The target is a branched-chain amino acid aminotransferase: MTLNLSDVYIERCDKDSEEVIAQEQASFLSTSLSHLKHHMNEFVYIESQEFEPIKTDSLSIEVDDVFKMYMVLLGLKVQKKHASAIKSYFEANLHGENVYSSMMFSGEDGLWDINIPINNMVGFQEEMNMKEAVEIIYTFLAQLIRTLEQQ

The starting binder is a nanobody, numbered sequentially along its chain: QVQLQESGGGLVQPGGSLRLSCAASGFRFSNLNVYWVRQAPGEGREWVSVIEADFDTPYYADSVKGRFTIARDNVKNTLYLLMDSLKSDDTAVYYCAAKSFRSSKRSSNTHWGQGTQVTVSS

This is the structural model for those sequences.
Amino acid sequence: MTLNLSDVYIERCDKDSEEVIAQEQASFLSTSLSHLKHHMNEFVYIESQEFEPIKTDSLSIEVDDVFKMYMVLLGLKVQKKHASAIKSYFEANLHGENVYSSMMFSGEDGLWDINIPINNMVGFQEEMNMKEAVEIIYTFLAQLIRTLEQQ
Amino acid sequence: QVQLQESGGGLVQPGGSLRLSCAASGFRFSNLNVYWVRQAPGEGREWVSVIEADFDTPYYADSVKGRFTIARDNVKNTLYLLMDSLKSDDTAVYYCAAKSFRSSKRSSNTHWGQGTQVTVSS
Repeated sequence: MTLNLSDVYIERCDKDSEEVIAQEQASFLSTSLSHLKHHMNEFVYIESQEFEPIKTDSLSIEVDDVFKMYMVLLGLKVQKKHASAIKSYFEANLHGENVYSSMMFSGEDGLWDINIPINNMVGFQEEMNMKEAVEIIYTFLAQLIRTLEQQ
Repeated sequence: QVQLQESGGGLVQPGGSLRLSCAASGFRFSNLNVYWVRQAPGEGREWVSVIEADFDTPYYADSVKGRFTIARDNVKNTLYLLMDSLKSDDTAVYYCAAKSFRSSKRSSNTHWGQGTQVTVSS
């Protein structure tokens, strides 16, 4: 599957303060995902209208301080009633043992705060770039949405 | 402000047991993901165990599964790690950590304790 990411908005941000270190152009998506392991104080914030089908406005990508894995964090605009279906999907579709994920419904925002490991998704390769990472994340989330719509 | 304080470390013989505690102030463990992480001499940090905020589900690293038990006491706002069948490879500084799942840009922030030394030696 191919996303049109020509209109993306990209920031590199500091984890502790959330302040913008730099606004990047779409060409930043060609940067290796490993950039984040060399800059553990950063996360990459990506907005695109192309994310509407996966029920989110944005994706944040970082290396987790505890697990040292690439994580994607997002607000998933899905009703609270889907809690068990979402958790079951994560358990079935994040591969490997001791896979860590978290999900918490925000009553104030009306969405799920999702934190899941990219390393455990189908298609992950350590040497992939940011664009490829966004593509496997999109594929993973698109399948989730399709599963929820069949309920 | 968030503060985490570990206790319960010490010297123990192989096969022995220890119970680590982590007291939190400035926040409640029940609303955060909380962790035990260890660091052996000359090594990077290695996660040991976690309890999820929403489902209270424990996870364990393969190296400790079946030997360690994580527990949360929401009344005392305290996290525990029960360590049984200790091995020399378990020698490390053990840190308590808590991760807040963030606000406007969907980022995370991790709060770390000071660490407590566990030494497994005959």

Every structure and effect described here comes from computational prediction, not measurement.

## Mutant 1: Asn31 and Ala53

Swapping the binder's asparagine 31 to serine and alanine 53 to phenylalanine is predicted to preserve the starting affinity. Both original residues graze the target's Met104. Ser31 loses that touch, while Phe53 settles against the methionine. The added contact brings no net gain, so neither swap is kept.

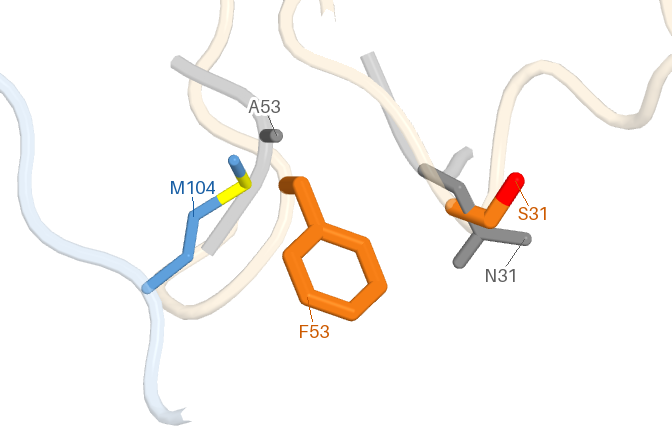
Asparagine 31 to serine and alanine 53 to phenylalanine, with old side chains gray, new ones orange and the target's Met104 blue. These views use one predicted model apiece and draw its polar contacts as dashes; the text counts only contacts that most of the models share.

## Mutant 2: Arg102 and Arg106

Calculations indicate that arginine 102 to asparagine with arginine 106 to isoleucine is neutral for complex formation. Arg102 only brushes the target's Glu18, whereas Asn102 rests against it and hydrogen-bonds to the target's Lys15 backbone. Ile106 gives up salt bridges to the target's Asp109 and Asp113 but stays against its Leu73 and Leu74. Gains and losses may cancel.

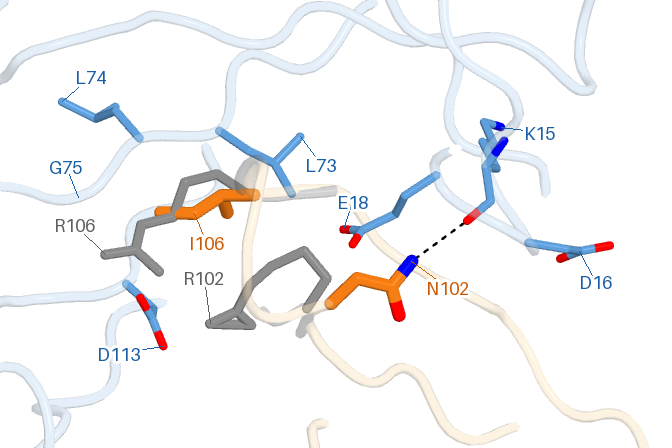
Arginine 102 to asparagine and arginine 106 to isoleucine, near the target's Lys15, Glu18, Leu73 and Asp113.

## Mutant 3: Glu52

With glutamate 52 to aspartate, predicted binding strength persists. The shorter side chain keeps its charge but loses the salt bridge to the target's Lys87, suggesting that this pairing contributes little.

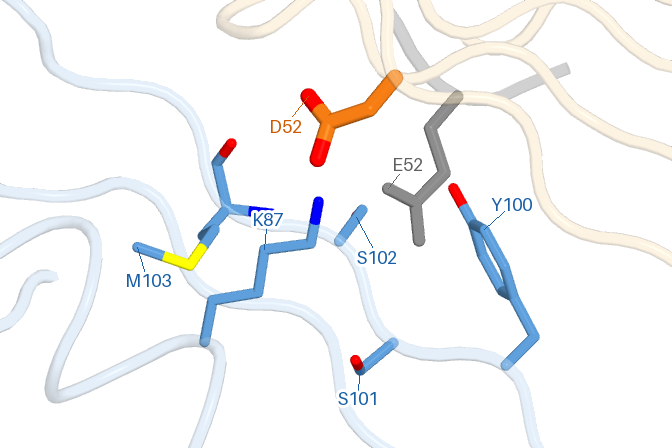
Glutamate 52 to aspartate, beside the target's Lys87, Ser102 and Met103.

## Mutant 4: Arg106

After swapping arginine 106 to tyrosine, modelled affinity holds. The ring lies along the target's Leu73, Leu74 and Gly75, as arginine does, and adds its Leu111. The salt bridges again look replaceable, perhaps because nonpolar contact compensates.

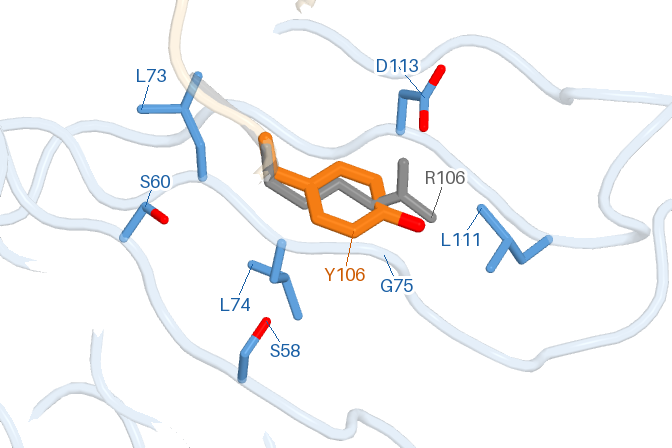
Arginine 106 to tyrosine, with the target's Leu73, Leu74, Leu111 and Asp113.

## Mutant 5: Lys105 and Arg106

Lysine 105 to glycine plus arginine 106 to glutamine is expected to leave affinity about the same. Gly105 keeps a backbone hydrogen bond to the target's Ser60 but loses the salt bridge to its Glu11 and contact with its Phe43 and Tyr45. Gln106 only skims the surface. Neither long, positive side chain seems essential, and the starting nanobody remains the best design so far.

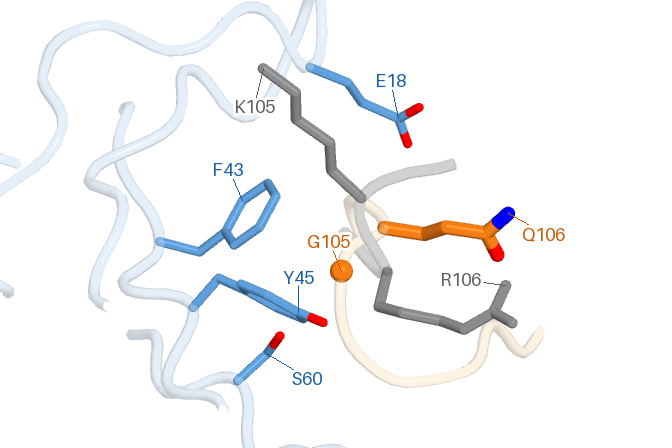
Lysine 105 to glycine and arginine 106 to glutamine, with the old binder overlaid on the new pose near the target's Glu18, Phe43, Tyr45 and Ser60.

## Mutant 6: Ser104

In the calculations, serine 104 to proline favors complex formation, making this the best design so far. Direct contacts don't explain why: serine grazes the target's Glu18, and proline has no steady partner. Elsewhere, the binder's Phe101 gains contact with the target's Met104, and the binder's Asp62 no longer sits near the target's like-charged Glu97. Proline restricts the backbone, so it may steady CDR3, the third binding loop, in a useful shape.

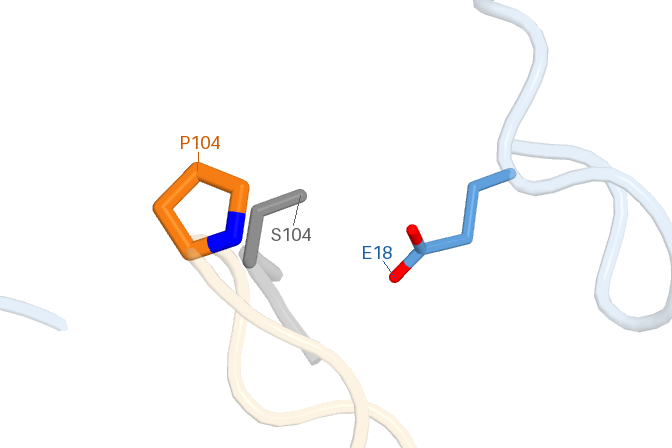
Serine 104 to proline, with the target's Glu18.

## Mutant 7: Lys99 and Phe101

For the mutant combining lysine 99 to arginine and phenylalanine 101 to valine, computed binding strength grows, and both swaps are kept. By this stage Lys99 makes only glancing contacts. Arg99 forms salt bridges with the target's Asp64 and Asp65 and leans on its Val66, plausibly because arginine's broad charged tip suits neighboring acids.

Val101 keeps the target's Met104 and Asp113 as partners, trading its Leu73, Ile114 and Asn115 for Ser102 and Met103. The binder's Thr57 also gains a hydrogen bond to the target's Lys87. This mutant alone cannot divide the credit.

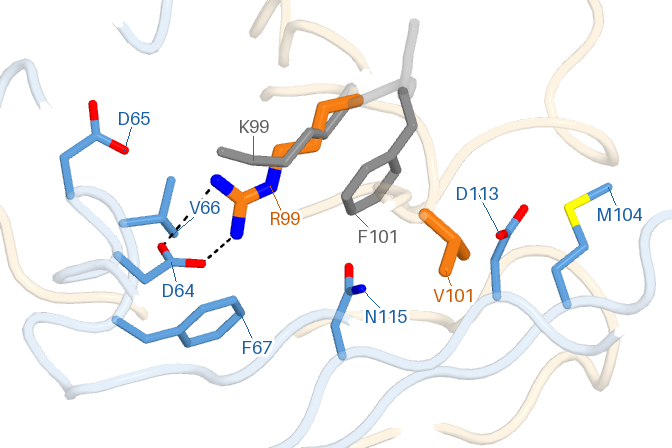
Lysine 99 to arginine and phenylalanine 101 to valine, with the old binder overlaid on the new pose near the target's Asp64, Asp65, Met104 and Asp113.

## Mutant 8: Tyr35 and Ser107

As a result of tyrosine 35 to tryptophan and serine 107 to histidine, predicted affinity drops sharply. Trp35 loses tyrosine's hydrogen bond to the target's Tyr100 and its contact with the target's Val66. His107 still hydrogen-bonds to the target's Glu18 and reaches its Lys15 and Phe43. The whole binder shifts, perhaps to accommodate the extra bulk, and either swap could be responsible.

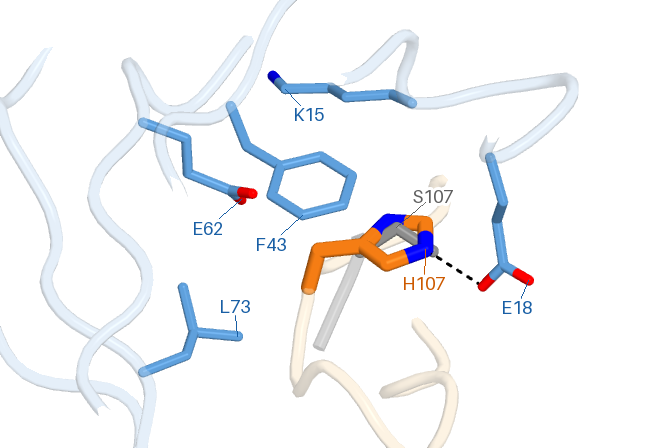
Serine 107 to histidine, with the old binder overlaid on the new pose near the target's Lys15, Glu18 and Phe43.

## Mutant 9: Val50 and Ala53

Valine 50 to methionine with alanine 53 to methionine is predicted to reduce affinity greatly against the best design so far. Val50 touches the target's Phe67 and Tyr100, but Met50 keeps only Tyr100. Met53 meets the target's Met104. Since position 53 tolerates phenylalanine in mutant 1, suspicion falls on position 50, where compact valine may fit the aromatic rings better.

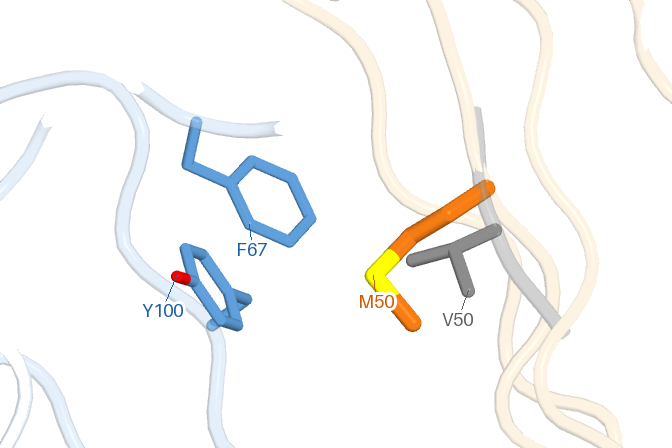
Valine 50 to methionine, beside the target's Phe67 and Tyr100.

## Mutant 10: Val101

Calculations indicate that returning valine 101 to phenylalanine disfavors complex formation. The ring keeps valine's partners and adds the target's Asn115, but the binder's Pro104 loses a backbone hydrogen bond it now makes to the target's Ser60. With Arg99 unchanged, this isolates a benefit from valine, whose smaller size may let the loop sit better.

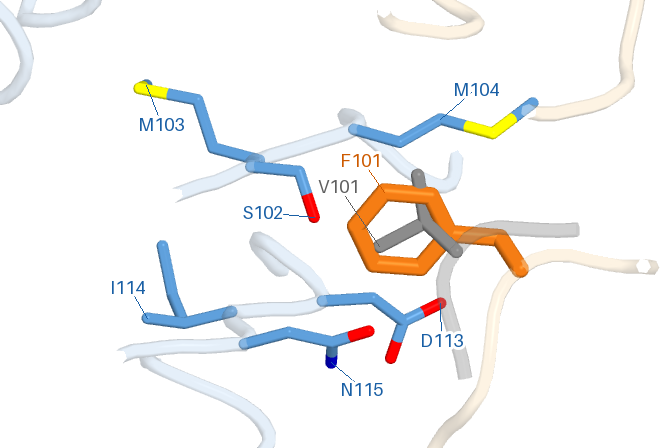
Valine 101 to phenylalanine, among the target's Ser102, Met103, Met104, Asp113 and Asn115.

## Mutant 11: Tyr35 and Arg106

With tyrosine 35 to arginine and arginine 106 to aspartate, expected binding strength shrinks dramatically. The binder cannot be placed reliably, so there are no new contacts to read. Beforehand, Arg106 only brushes the target's Glu18, while Tyr35 engages its Val66, Phe67 and Tyr100. A charge in that largely nonpolar patch is the likelier problem, though the swaps are not tested separately.

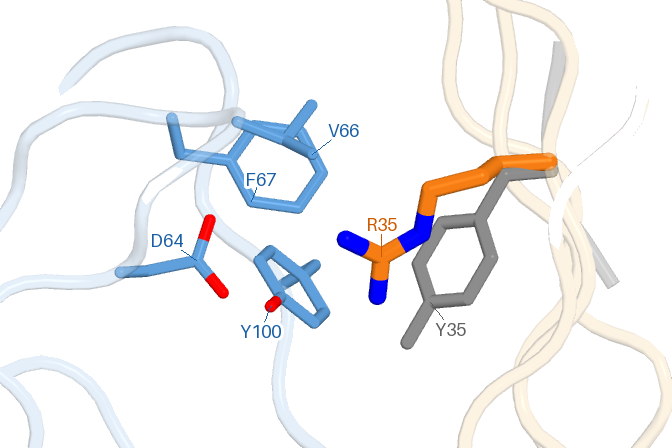
Tyrosine 35 to arginine, with the target's Asp64, Val66, Phe67 and Tyr100.

## Mutant 12: Asp54 and Arg106

Following aspartate 54 to leucine and arginine 106 to glutamate, modelled affinity increases, and both swaps join the best design so far. Asp54 touches the target's Met104, while Leu54 also reaches the target's Met103 and Trp112, a greasy patch that should suit leucine better than an acid. Position 106 stays at the fringe, and the binder's Ser108 gains a backbone hydrogen bond to the target's Lys15. Leucine offers a plausible explanation, but its effect is not isolated.

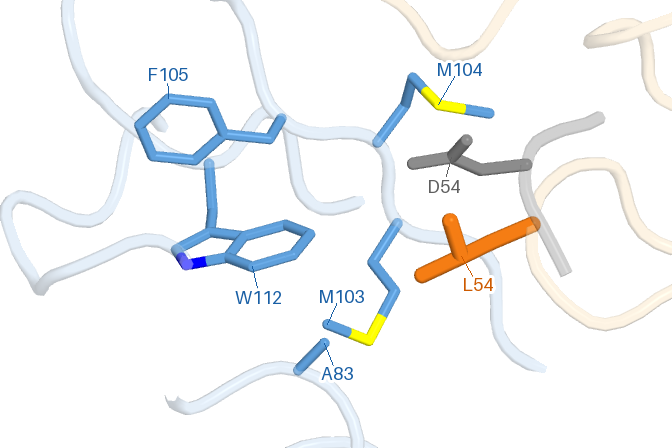
Aspartate 54 to leucine, near the target's Met103, Met104 and Trp112.

## Mutant 13: Arg102

Arginine 102 to phenylalanine is predicted to weaken binding severely. The ring preserves contact with the target's Leu73, and the backbone hydrogen bond to its Asn115 survives, but the salt bridge to its Glu62 disappears. The binder's Ser107 and Ser108 also change partners. The charge probably matters here because Arg102 now has an acid to pair with, which it lacks when replaced without penalty in mutant 2.

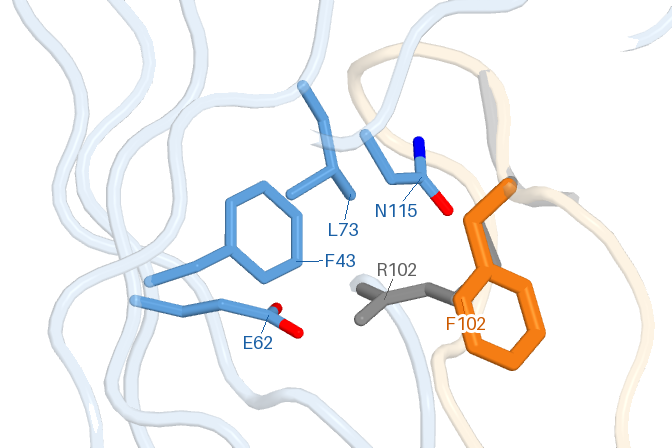
Arginine 102 to phenylalanine, with the target's Glu62, Leu73 and Asn115.

## Mutant 14: Lys105

Lysine 105 to glutamate is computed to be neutral for complex formation. Reversing the charge removes the salt bridge to the target's Glu11, while contact with its Tyr45 remains. As in mutant 5, this bridge appears dispensable.

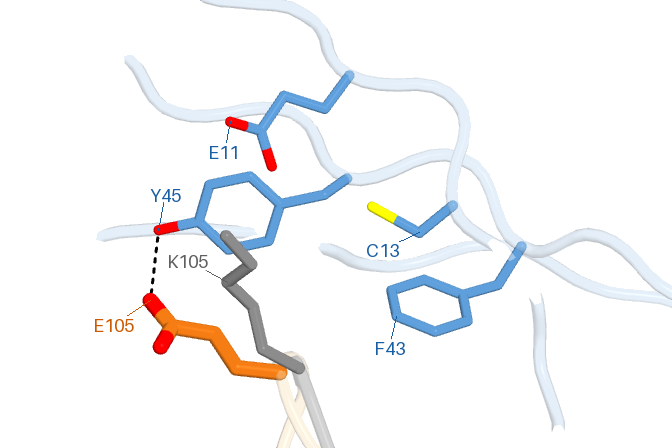
Lysine 105 to glutamate, near the target's Glu11, Phe43 and Tyr45.

## Mutant 15: Ala53

For the alanine 53 to tyrosine mutant, predicted binding strength stays about level. Tyr53 rests on the target's Met104, which alanine hardly reaches, but the binder's Leu54 loses its own contact there. The neighbors may simply be competing for the same surface.

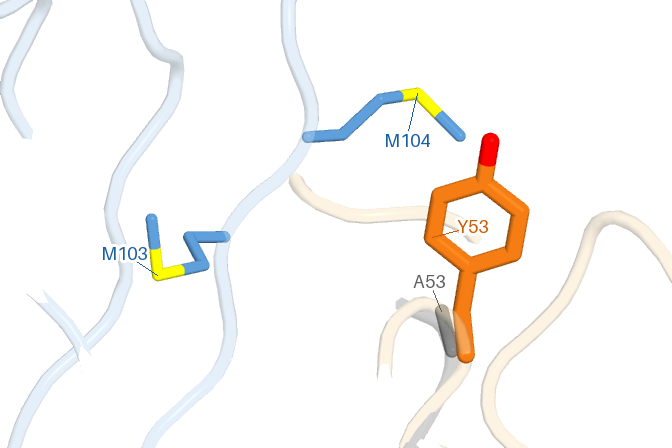
Alanine 53 to tyrosine, beside the target's Met103 and Met104.

## Mutant 16: Ser103 and Asn109

After serine 103 to glycine and asparagine 109 to proline, computed affinity holds, and neither swap is kept. Position 103 grazes the target's Leu73 and Asp113 either way, and position 109 has no steady partner. Hydrogen bonds around the binder's Ser107 and Ser108 shift or vanish without evident cost.

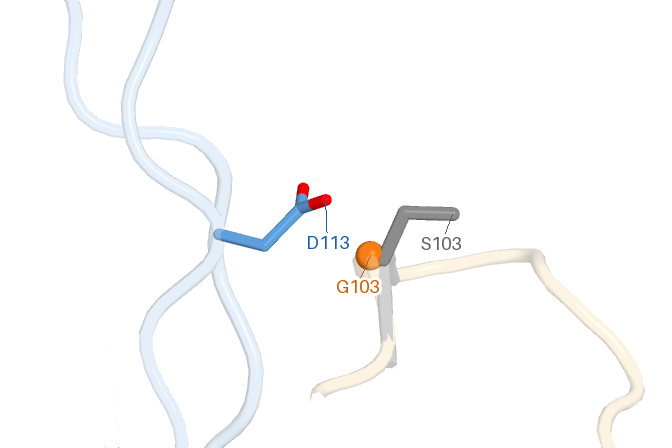
Serine 103 to glycine, with the target's Asp113.

## What this target wants

The best design overall is mutant 12, which carries Leu54, Arg99, Val101, Pro104 and Glu106 and is predicted to bind far better than the starting nanobody.

Its sequence is: QVQLQESGGGLVQPGGSLRLSCAASGFRFSNLNVYWVRQAPGEGREWVSVIEALFDTPYYADSVKGRFTIARDNVKNTLYLLMDSLKSDDTAVYYCAARSVRSPKESSNTHWGQGTQVTVSS

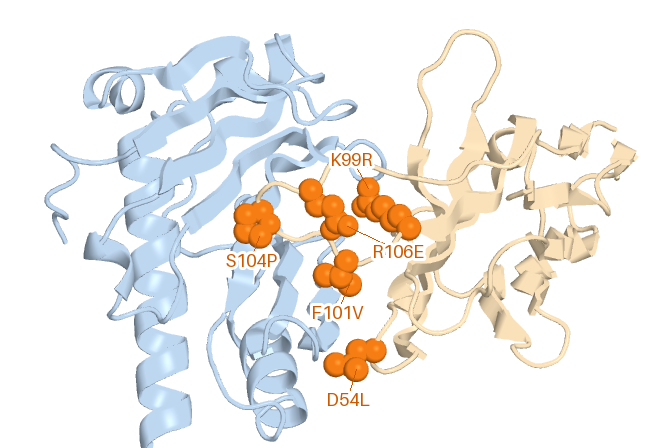
The final complex, with the target pale blue, the binder pale orange and side chains that differ from the start as orange spheres.

The predictions favor a close fit to two largely nonpolar patches. The target's Val66, Phe67 and Tyr100 are met by the binder's hydrogen-bonding Tyr35 and compact Val50, supported by the binder's untested Trp47 and Trp112. Around the target's Met103 and Met104, the favored design uses aliphatic side chains, leucine at binder position 54 and valine at 101.

They also favor arginines at binder positions 99 and 102, facing the target's acidic Asp64 and Glu62, and proline at 104, which ends up against the target's Tyr45 and Leu74. Binder positions 53, 105 and 106 appear more forgiving, and the salt bridges from Glu52 and Lys105 seem optional.

The predictions argue against phenylalanine at binder positions 101 or 102 and, less certainly because those swaps come in pairs, against methionine at 50 or tryptophan or arginine at 35. A larger side chain may touch more of this target without improving predicted binding.